# Changing a two-helix binder face on ribosomal protein uL24

## The target and its site

The target is the large ribosomal subunit protein uL24, which in the cell helps build the large subunit by binding ribosomal RNA. The chain used here may be only one domain of it.

Target sequence: MANVTTDIKRNDTVAVTSGKDKGKQGRVLRVIPDKGRILVEHVGMVKNHVKPNPQKNIKGGIAEQESAIAISNVALVCAKCGPTRVAHKGEGKQKSRVCAKCGSDLTGK

The binder is a 90-residue helical miniprotein.

Starting binder sequence: SERFVNAVASAVFLRMHAIAMNPELSLAERKRRLRRTFRGARRMVRASGSPALRQEMIEDHAFYADHMRKRNEEIAEVIEEAVRRLEADQ

Backbone model:
């Protein structure tokens, strides 16, 4: 099993592979390693109904924002292959992320 | 330590995210709470003496400001101000 939590970084493009958002793609906003979760732009959207509260100047309405999803439910997107598994080349600190399908380097700085 | 940096930066990021789009808060209140959060974050960076924590927060904040620009430009500007202040704390 690939170690997805160490392979995905801020600004990567990922695809959701399971769950209600399956098939969506988005940019990683933040990885939350301690919880094994990830925030992805436009993914995991929750709608909150805000009740009016005149005493607090709250008009009410509906708001949406990303909620964290399990990092195991995403896959990194290769520019050539689309969603893919991550493989590694090199050793130690010089390890780089490559697409398991085509071998393209997925490493940014 | 890397665990320390990740834990602190994640906590600040999640709080920033929760405030920025909070439907129970007016825009003015969101700005006020964000500025308070960022003041606390700068204090933590300074107290830690960790260049890694400072850099992680700069990158997190800048990236989130870009994310927010299409949603609420005024909020994005508050976050960008926080980036500039972190950069100046060198």
């Amino acid at each position: 099993m690939a170690n997805v939590t160490t392979d995905i970084k801020r600004n990567d493009t990922v695809a959701v592979t399971s769950g209600k958002d399956k098939g969506k793609q988005g940019r990683v906003l933040r990885v939350i390693p301690d919880k094994g979760r990830i925030l992805v732009e436009h993914v995991g959207m929750v709608k909150n109904h805000v009740k009016p509260n005149p005493q607090k100047n709250i008009k009410g309405g509906i708001a949406e924002q990303e909620s964290a999803i399990a990092i195991s439910n995403v896959a990194l997107v290769c520019a050539k292959c689309g969603p893919t598994r991550v493989a590694h080349k090199g050793e130690g600190k010089q390890k780089s992320r490559v697409c398991a399908k085509c071998g393209s380097d997925l490493t940014g700085k | 330590s890397e665990r320390f940096v990740n834990a602190v930066a994640s906590a600040v990021f999640l709080r920033m995210h929760a405030i920025a789009m909070n439907p129970e808060l007016s825009l003015a209140e969101r700005k006020r709470r964000l500025r308070r959060t960022f003041r606390g974050a700068r204090r933590m960076v300074r107290a830690s003496g960790s260049p890694a924590l400072r850099q992680e927060m700069i990158e997190d904040h800048a990236f989130y400001a870009d994310h927010m620009r299409k949603r609420n430009e005024e909020i994005a500007e508050v976050i960008e101000e926080a980036v500039r202040r972190l950069e100046a704390d060198q």

All structures and binding effects below are computed; they are plausible, but nothing has been measured.

The target's site is mostly strand. Its basic residues R10, R27 and R30 lie close to the nonpolar L29, I32 and L39. Acidic E41 and E66 offer the opposite charge, and V50 and A63 form a small nonpolar patch.

The starting binder meets this site with helix 1, the loop after it, and helix 3. On helix 1, F13 and L14 cover L29, R30, L39 and I32, S10 hydrogen-bonds to R30, and H17 reaches L39, Q65 and E66. In the loop, P23 rests on N48, V50 and A63. On helix 3, E56, E59 and D60 form salt bridges with the target's arginines, F63 packs among R10, N11, R27 and L29, D66 pairs with R27, H67 meets L29 and E41, and R71 pairs with E66.

Each trial starts from the best design so far, and its changes are carried forward only if the result is predicted to be better.

## Helix 1 against the strands

Trial 1 is L14H/E59Y. The pair is expected to reduce affinity greatly, so the starting design stands. Binder L14 had packed on target I32, and E59 had paired with R10. With both replaced, the model gives no reliable placement, so the new contacts cannot be read. A likely reason is that histidine is more polar than I32 favors, while tyrosine lacks the charge that R10 attracts.

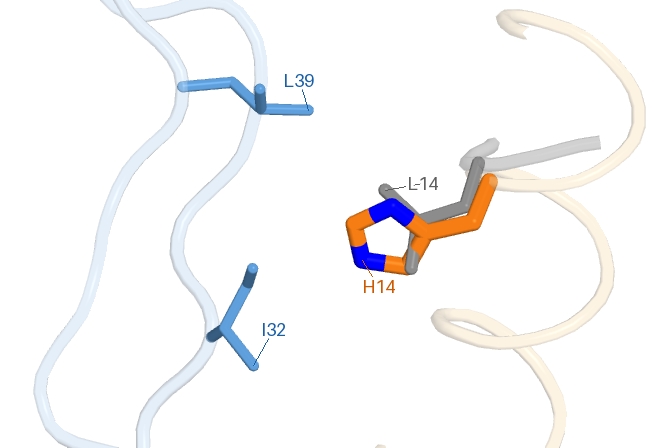
Close-up of L14H, with the old side chain in gray, the new one in orange and target residues I32 and L39 in blue. Each close-up shows one of several predicted models, with close polar atoms joined by dashes; the text follows the consensus of the predictions, so the two can differ.

Trial 2 is F13M/E59D. Predicted affinity rises, and both changes are carried forward. F13 had covered target L29, R30 and L39; M13 keeps only R30. D59 makes just a marginal contact with R10, where E59 had a salt bridge. Elsewhere, binder N6 gains a hydrogen bond to R30. The direct contacts shrink, so they do not explain the gain, and the two changes cannot be separated.

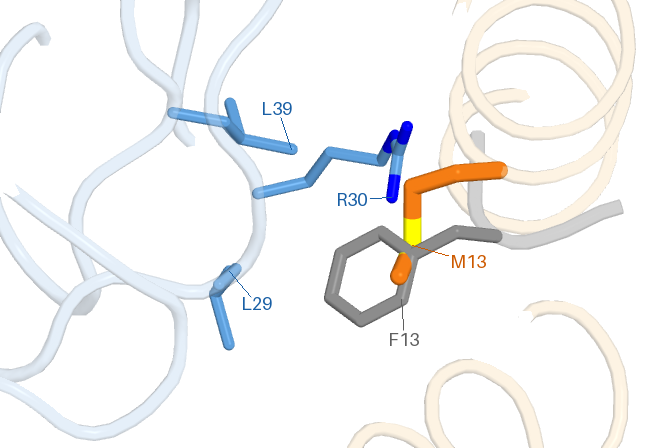
Close-up of F13M beside target residues L29, R30 and L39.

## The loop after helix 1

Trial 3 is P23A/D59E. Predicted affinity falls steeply. P23 had packed on target V50 and A63, and A23 has no lasting contact. E59 touches R10 as lightly as D59 did. Meanwhile S10 gains packing on I32, H17 a hydrogen bond to E66, and E56 packing on R30. These contacts do not account for so large a drop.

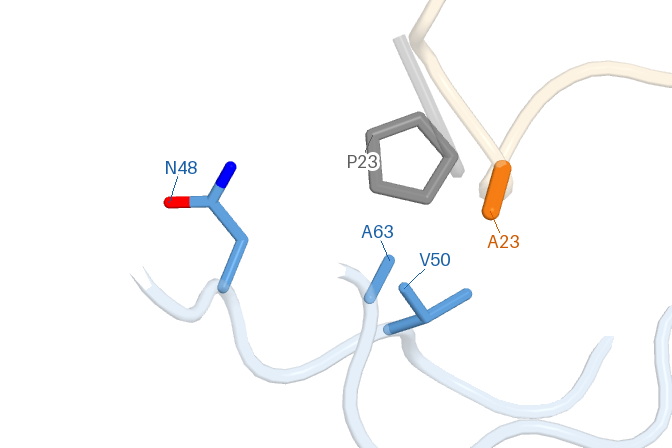
Close-up of P23A beside target residues N48, V50 and A63.

Trial 4 is R3T/P23F, and it too is expected to reduce affinity by a wide margin. F23 still packs on target V50 and A63, as P23 did, while T3 loses the faint contact R3 had with N3. Phenylalanine's bulk may suit this loop poorly, but the contacts do not show it.

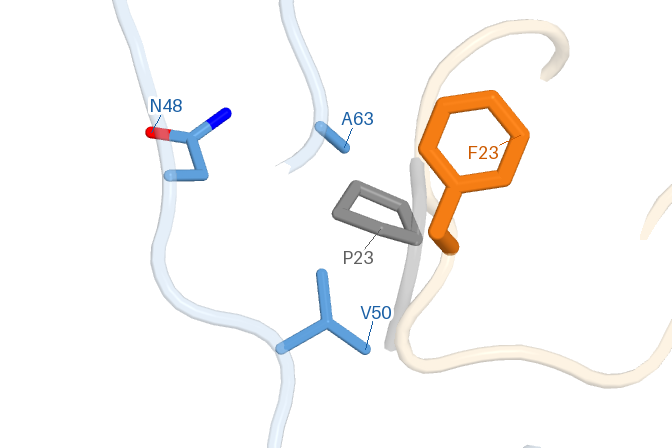
Close-up of P23F beside target residues N48, V50 and A63.

Trial 5 is P23N/D59E. The model again expects much weaker binding. N23 only grazes target A63 and no longer packs on V50, perhaps because a polar side chain gains little from nonpolar neighbors. E59 does form a salt bridge with R10, yet that is not enough to offset the loss.

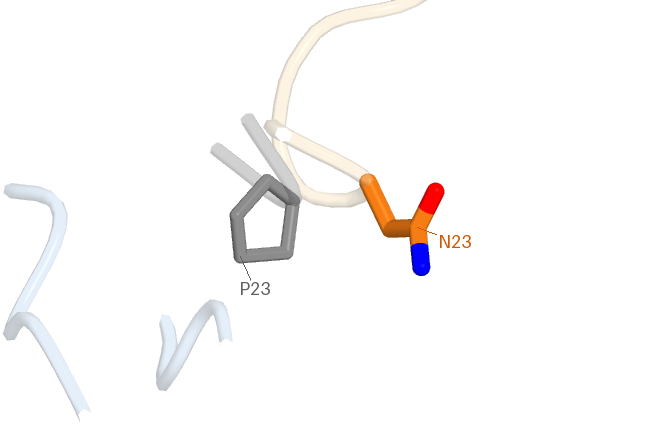
Close-up of P23N, with the old binder laid onto the new pose and no target residue close enough to be drawn.

## The charged face of helix 3

Trial 6 is D59W/R71T. Predicted affinity drops severely, and the complex has no dependable modelled pose. Before the change, D59 lightly touched target R10 and R71 held a salt bridge with E66. Neither tryptophan nor threonine carries a charge, so lost attraction at both places is a reasonable inference.

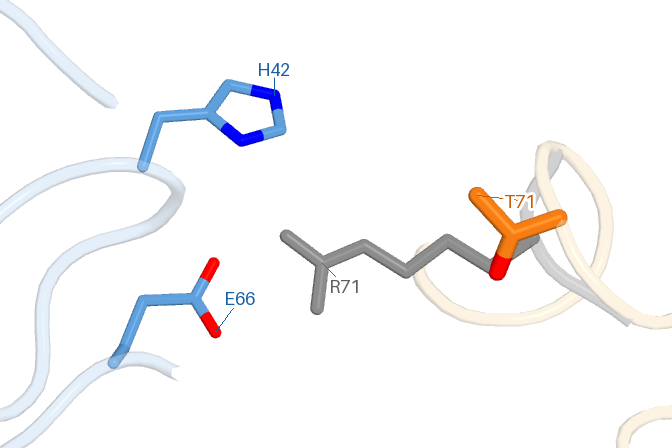
Close-up of R71T, with the variant laid onto the earlier design's pose beside target residues H42 and E66.

Trial 7 is D59E/D60M. This pair is expected to reduce affinity, though less drastically. E59 gains a salt bridge with target R10, but D60 had paired with both R10 and R30, and M60 barely reaches either. M13 adds packing on L29 and L39, while N6 loses its hydrogen bond to R30. Methionine's lack of charge between two arginines probably contributes.

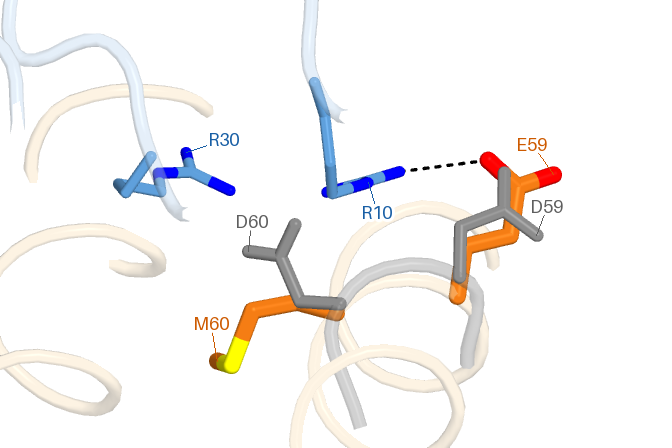
Close-up of D60M and D59E beside target residues R10 and R30.

Trial 8 is A18V/D59Y. A large loss of affinity is predicted, and the binder's position becomes uncertain. A18 had made slight contact with target Q65, and D59 with R10. Tyrosine gives up the negative charge facing R10, which may matter; the part played by the bulkier valine is unclear.

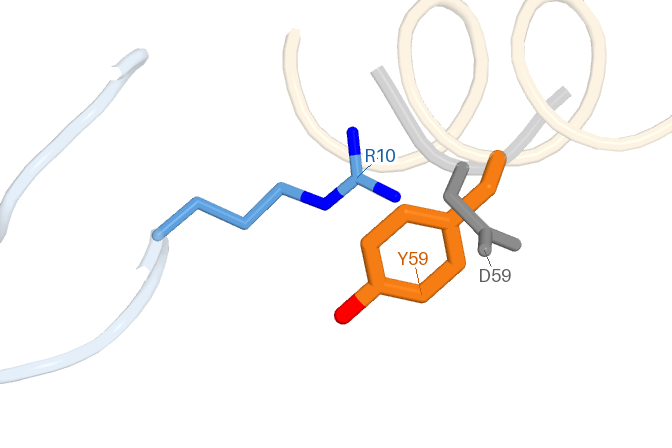
Close-up of D59Y beside target residue R10.

Trial 9 is N22V/E56I, and predicted affinity is again far lower. N22 had no lasting contact with the target, whereas E56 formed salt bridges with R10 and R30. The model cannot place the new side chains with confidence. Isoleucine cannot replace a charge, so E56I is the more likely source of the loss, though the pair was not split.

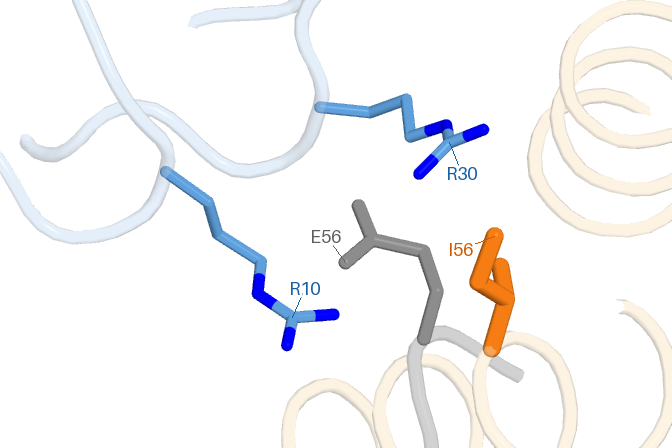
Close-up of E56I beside target residues R10 and R30.

## Both helices, end to end

Trial 10 is V5A/H67N. The pair is expected to cost a great deal of affinity. V5 had only brushed target R30, while H67 packed on L29 and E41 and hydrogen-bonded to E41. No trustworthy pose shows what N67 does instead. Asparagine is smaller and lacks histidine's aromatic ring, so it may cover L29 less well.

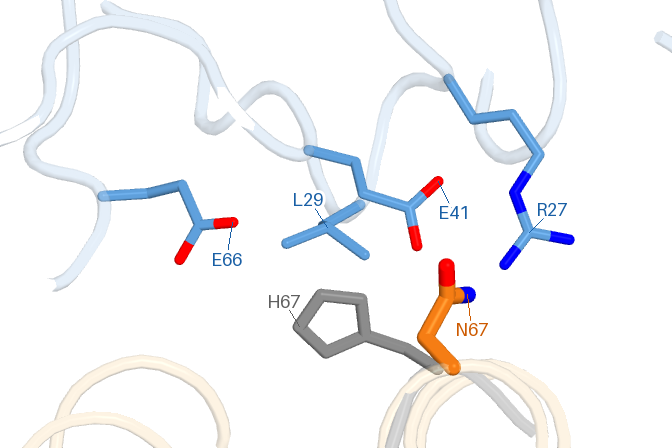
Close-up of H67N, with the variant laid onto the earlier design's pose beside target residues R27, L29, E41 and E66.

Trial 11 is S10D/D59E. Predicted affinity falls far below that of the best design so far. S10 had hydrogen-bonded to target R30, and D59 had lightly touched R10. An acid near R30 looks sensible on charge alone, so simple charge matching does not explain the result, and the unsettled pose offers no further clue.

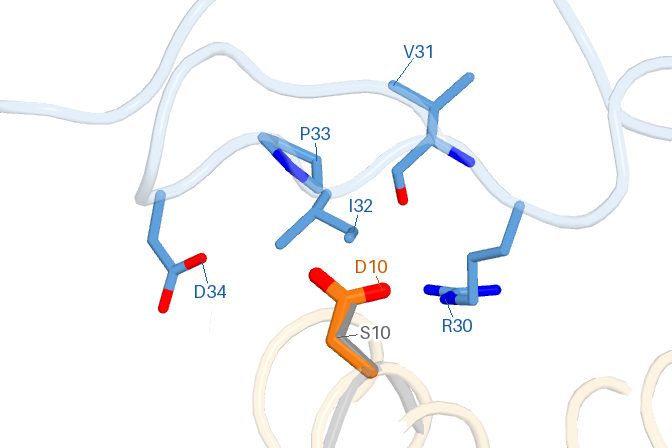
Close-up of S10D, with the variant laid onto the earlier design's pose beside target residues R30, V31, I32, P33 and D34.

Trial 12 is A18W/F63Y, which the model expects to bind much more weakly. A18 had made a faint contact with target Q65, and F63 had packed on R10, N11, R27 and L29. The new pose is not clear enough to compare. Tryptophan is far larger than alanine and may not fit, but F63Y could be equally responsible.

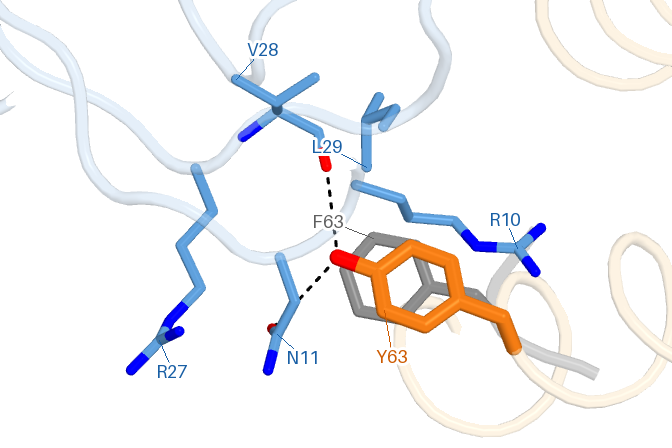
Close-up of F63Y beside target residues R10, N11, R27, V28 and L29.

Trial 13 is R3N/P23Q. Here too predicted affinity declines sharply. N3 on the binder gains a hydrogen bond to N3 on the target, and S10 adds packing on I32. Q23 keeps P23's contact with A63 but loses V50. Polar glutamine may suit that nonpolar patch poorly, though the contacts alone seem too little changed for such a fall.

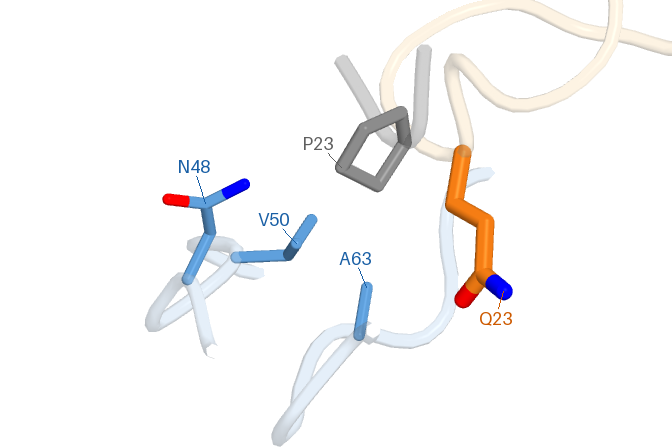
Close-up of P23Q beside target residues N48, V50 and A63.

Trial 14 is N22H/F63Y. The expected loss of affinity is large, and the model does not settle on a pose. N22 had no steady partner, while F63 sat among R10, N11, R27 and L29. Tyrosine keeps the ring and adds a hydroxyl, which may be hard to accommodate there.

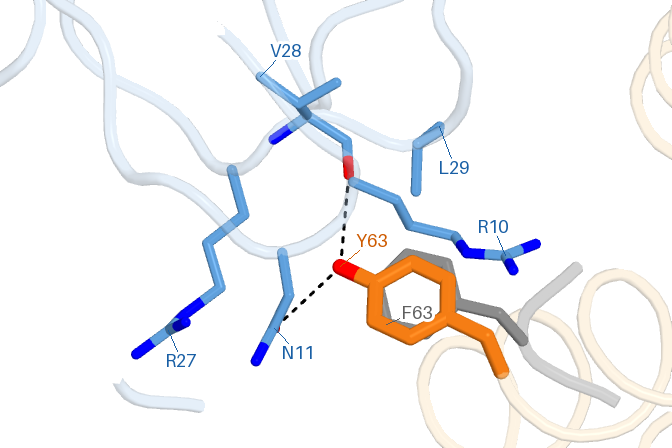
Close-up of F63Y beside target residues R10, N11, R27, V28 and L29.

## The loop and helix 3 together

Trial 15 is E24Y/D60E. Predicted affinity is essentially unchanged, so neither change is carried forward. Y24 packs on target V50, G60, G61, I62 and A63 and hydrogen-bonds to the backbone of I62, where E24 had made only slight contact. E60 keeps the salt bridge with R30 but loses the one with R10. The pose shifts: A9, S10 and M13 gain packing, while N6, L14 and H17 lose contacts. Gains and losses may roughly cancel.

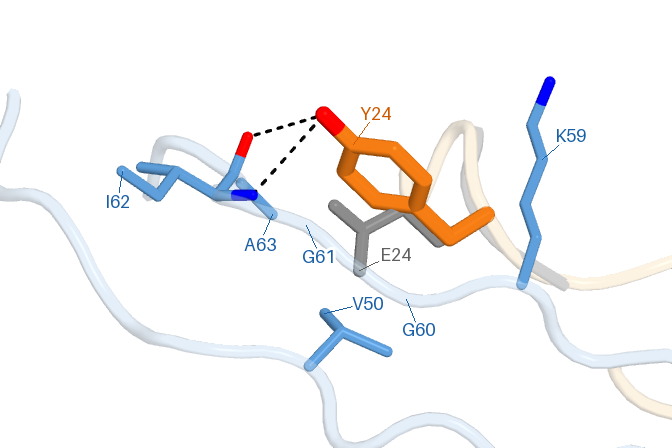
Close-up of E24Y, with the old binder laid onto the new pose beside target residues V50, K59, G60, G61, I62 and A63.

Trial 16 is S10Q/M13E, and the pair is expected to reduce affinity strongly. S10 had hydrogen-bonded to target R30, and M13 had packed on it. With no reliable pose, the replacements' contacts are unknown. Glutamate could attract R30, but its charge may be unwelcome near nonpolar L29.

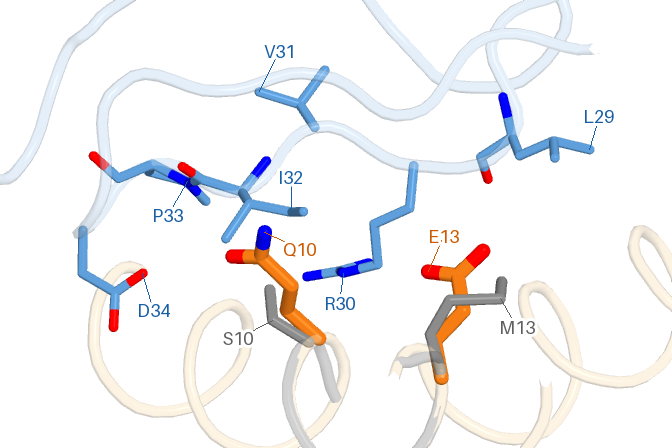
Close-up of S10Q and M13E, with the variant laid onto the earlier design's pose beside target residues L29, R30, V31, I32, P33 and D34.

Trial 17 is P23A/F63T. It is expected to enhance affinity, and both changes are carried forward. T63 still packs on target R10 and L29, gives up R27, and exchanges packing on N11 for a hydrogen bond. A23 barely reaches A63, while E56 gains packing on R30 and D59 on R10. Threonine's small size and hydroxyl plausibly suit this mixed spot, but the trial does not isolate it from P23A.

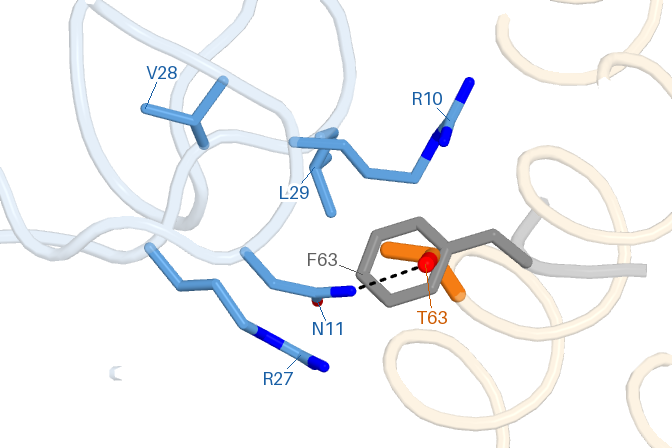
Close-up of F63T beside target residues R10, N11, R27, V28 and L29.

Trial 18 is E24L/R71E. Predicted affinity falls, and the best design so far is kept. L24 packs on target V50, G60, G61 and A63, more widely than E24 did. E71, however, swaps R71's salt bridge with E66 for a hydrogen bond to H42, and M21 loses its packing on Q65. Placing an acid near acidic E66 probably outweighs the loop's gain.

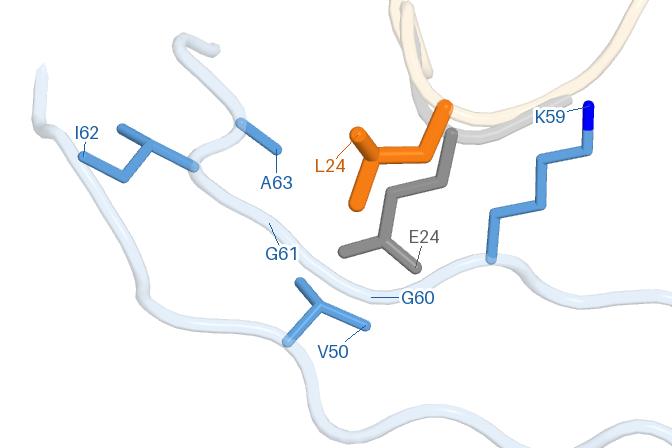
Close-up of E24L, with the old binder laid onto the new pose beside target residues V50, K59, G60, G61, I62 and A63.

## The final design

The overall best is the design from trial 17, which carries F13M, P23A, E59D and F63T. Its predicted affinity is far higher than the starting design's, and its modelled interface is confident.

Final binder sequence: SERFVNAVASAVMLRMHAIAMNAELSLAERKRRLRRTFRGARRMVRASGSPALRQEMIDDHATYADHMRKRNEEIAEVIEEAVRRLEADQ

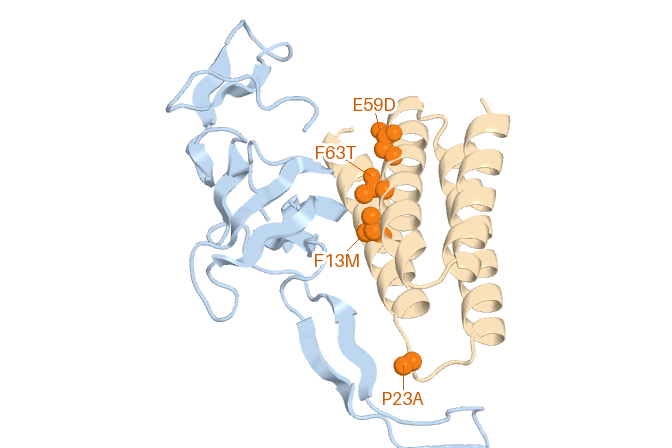
The whole final complex, with the target in pale blue, the binder in pale orange and the side chains that differ from the start as orange spheres.

## What this target wants from a binder

The predictions favor an acidic face on helix 3 against target R10 and R30. E56, D59 and D60 all form salt bridges there in the final model. Uncharged replacements at these positions always accompany a predicted loss. Aspartate at 59 belongs to both improved designs, and returning to glutamate never helps, though other changes came with it each time. D60E, tested with E24Y, is roughly neutral.

At position 63, a small side chain that can both pack and hydrogen-bond looks favorable; tyrosine fares badly in two pairings. Farther along helix 3, R71 is best left basic to meet E66, since both threonine and glutamate accompany losses. H67 is worth keeping for L29 and E41, on the evidence of one paired trial.

Helix 1 appears to want nonpolar side chains at 13 and 14, with methionine at 13 in both improved designs, and a small polar serine at 10 beside R30. Position 18 is safer small, as valine and tryptophan both coincide with large losses.

The loop is less clear. Alanine at 23 accompanies both a steep fall and an improvement, so its effect seems to depend on its partners; phenylalanine, asparagine and glutamine appear only in losing pairs. Wider packing from position 24 brings no predicted gain in either pairing tried. The main things to avoid are removing acids near the arginines, placing an acid near E66, and judging a change by its number of contacts alone.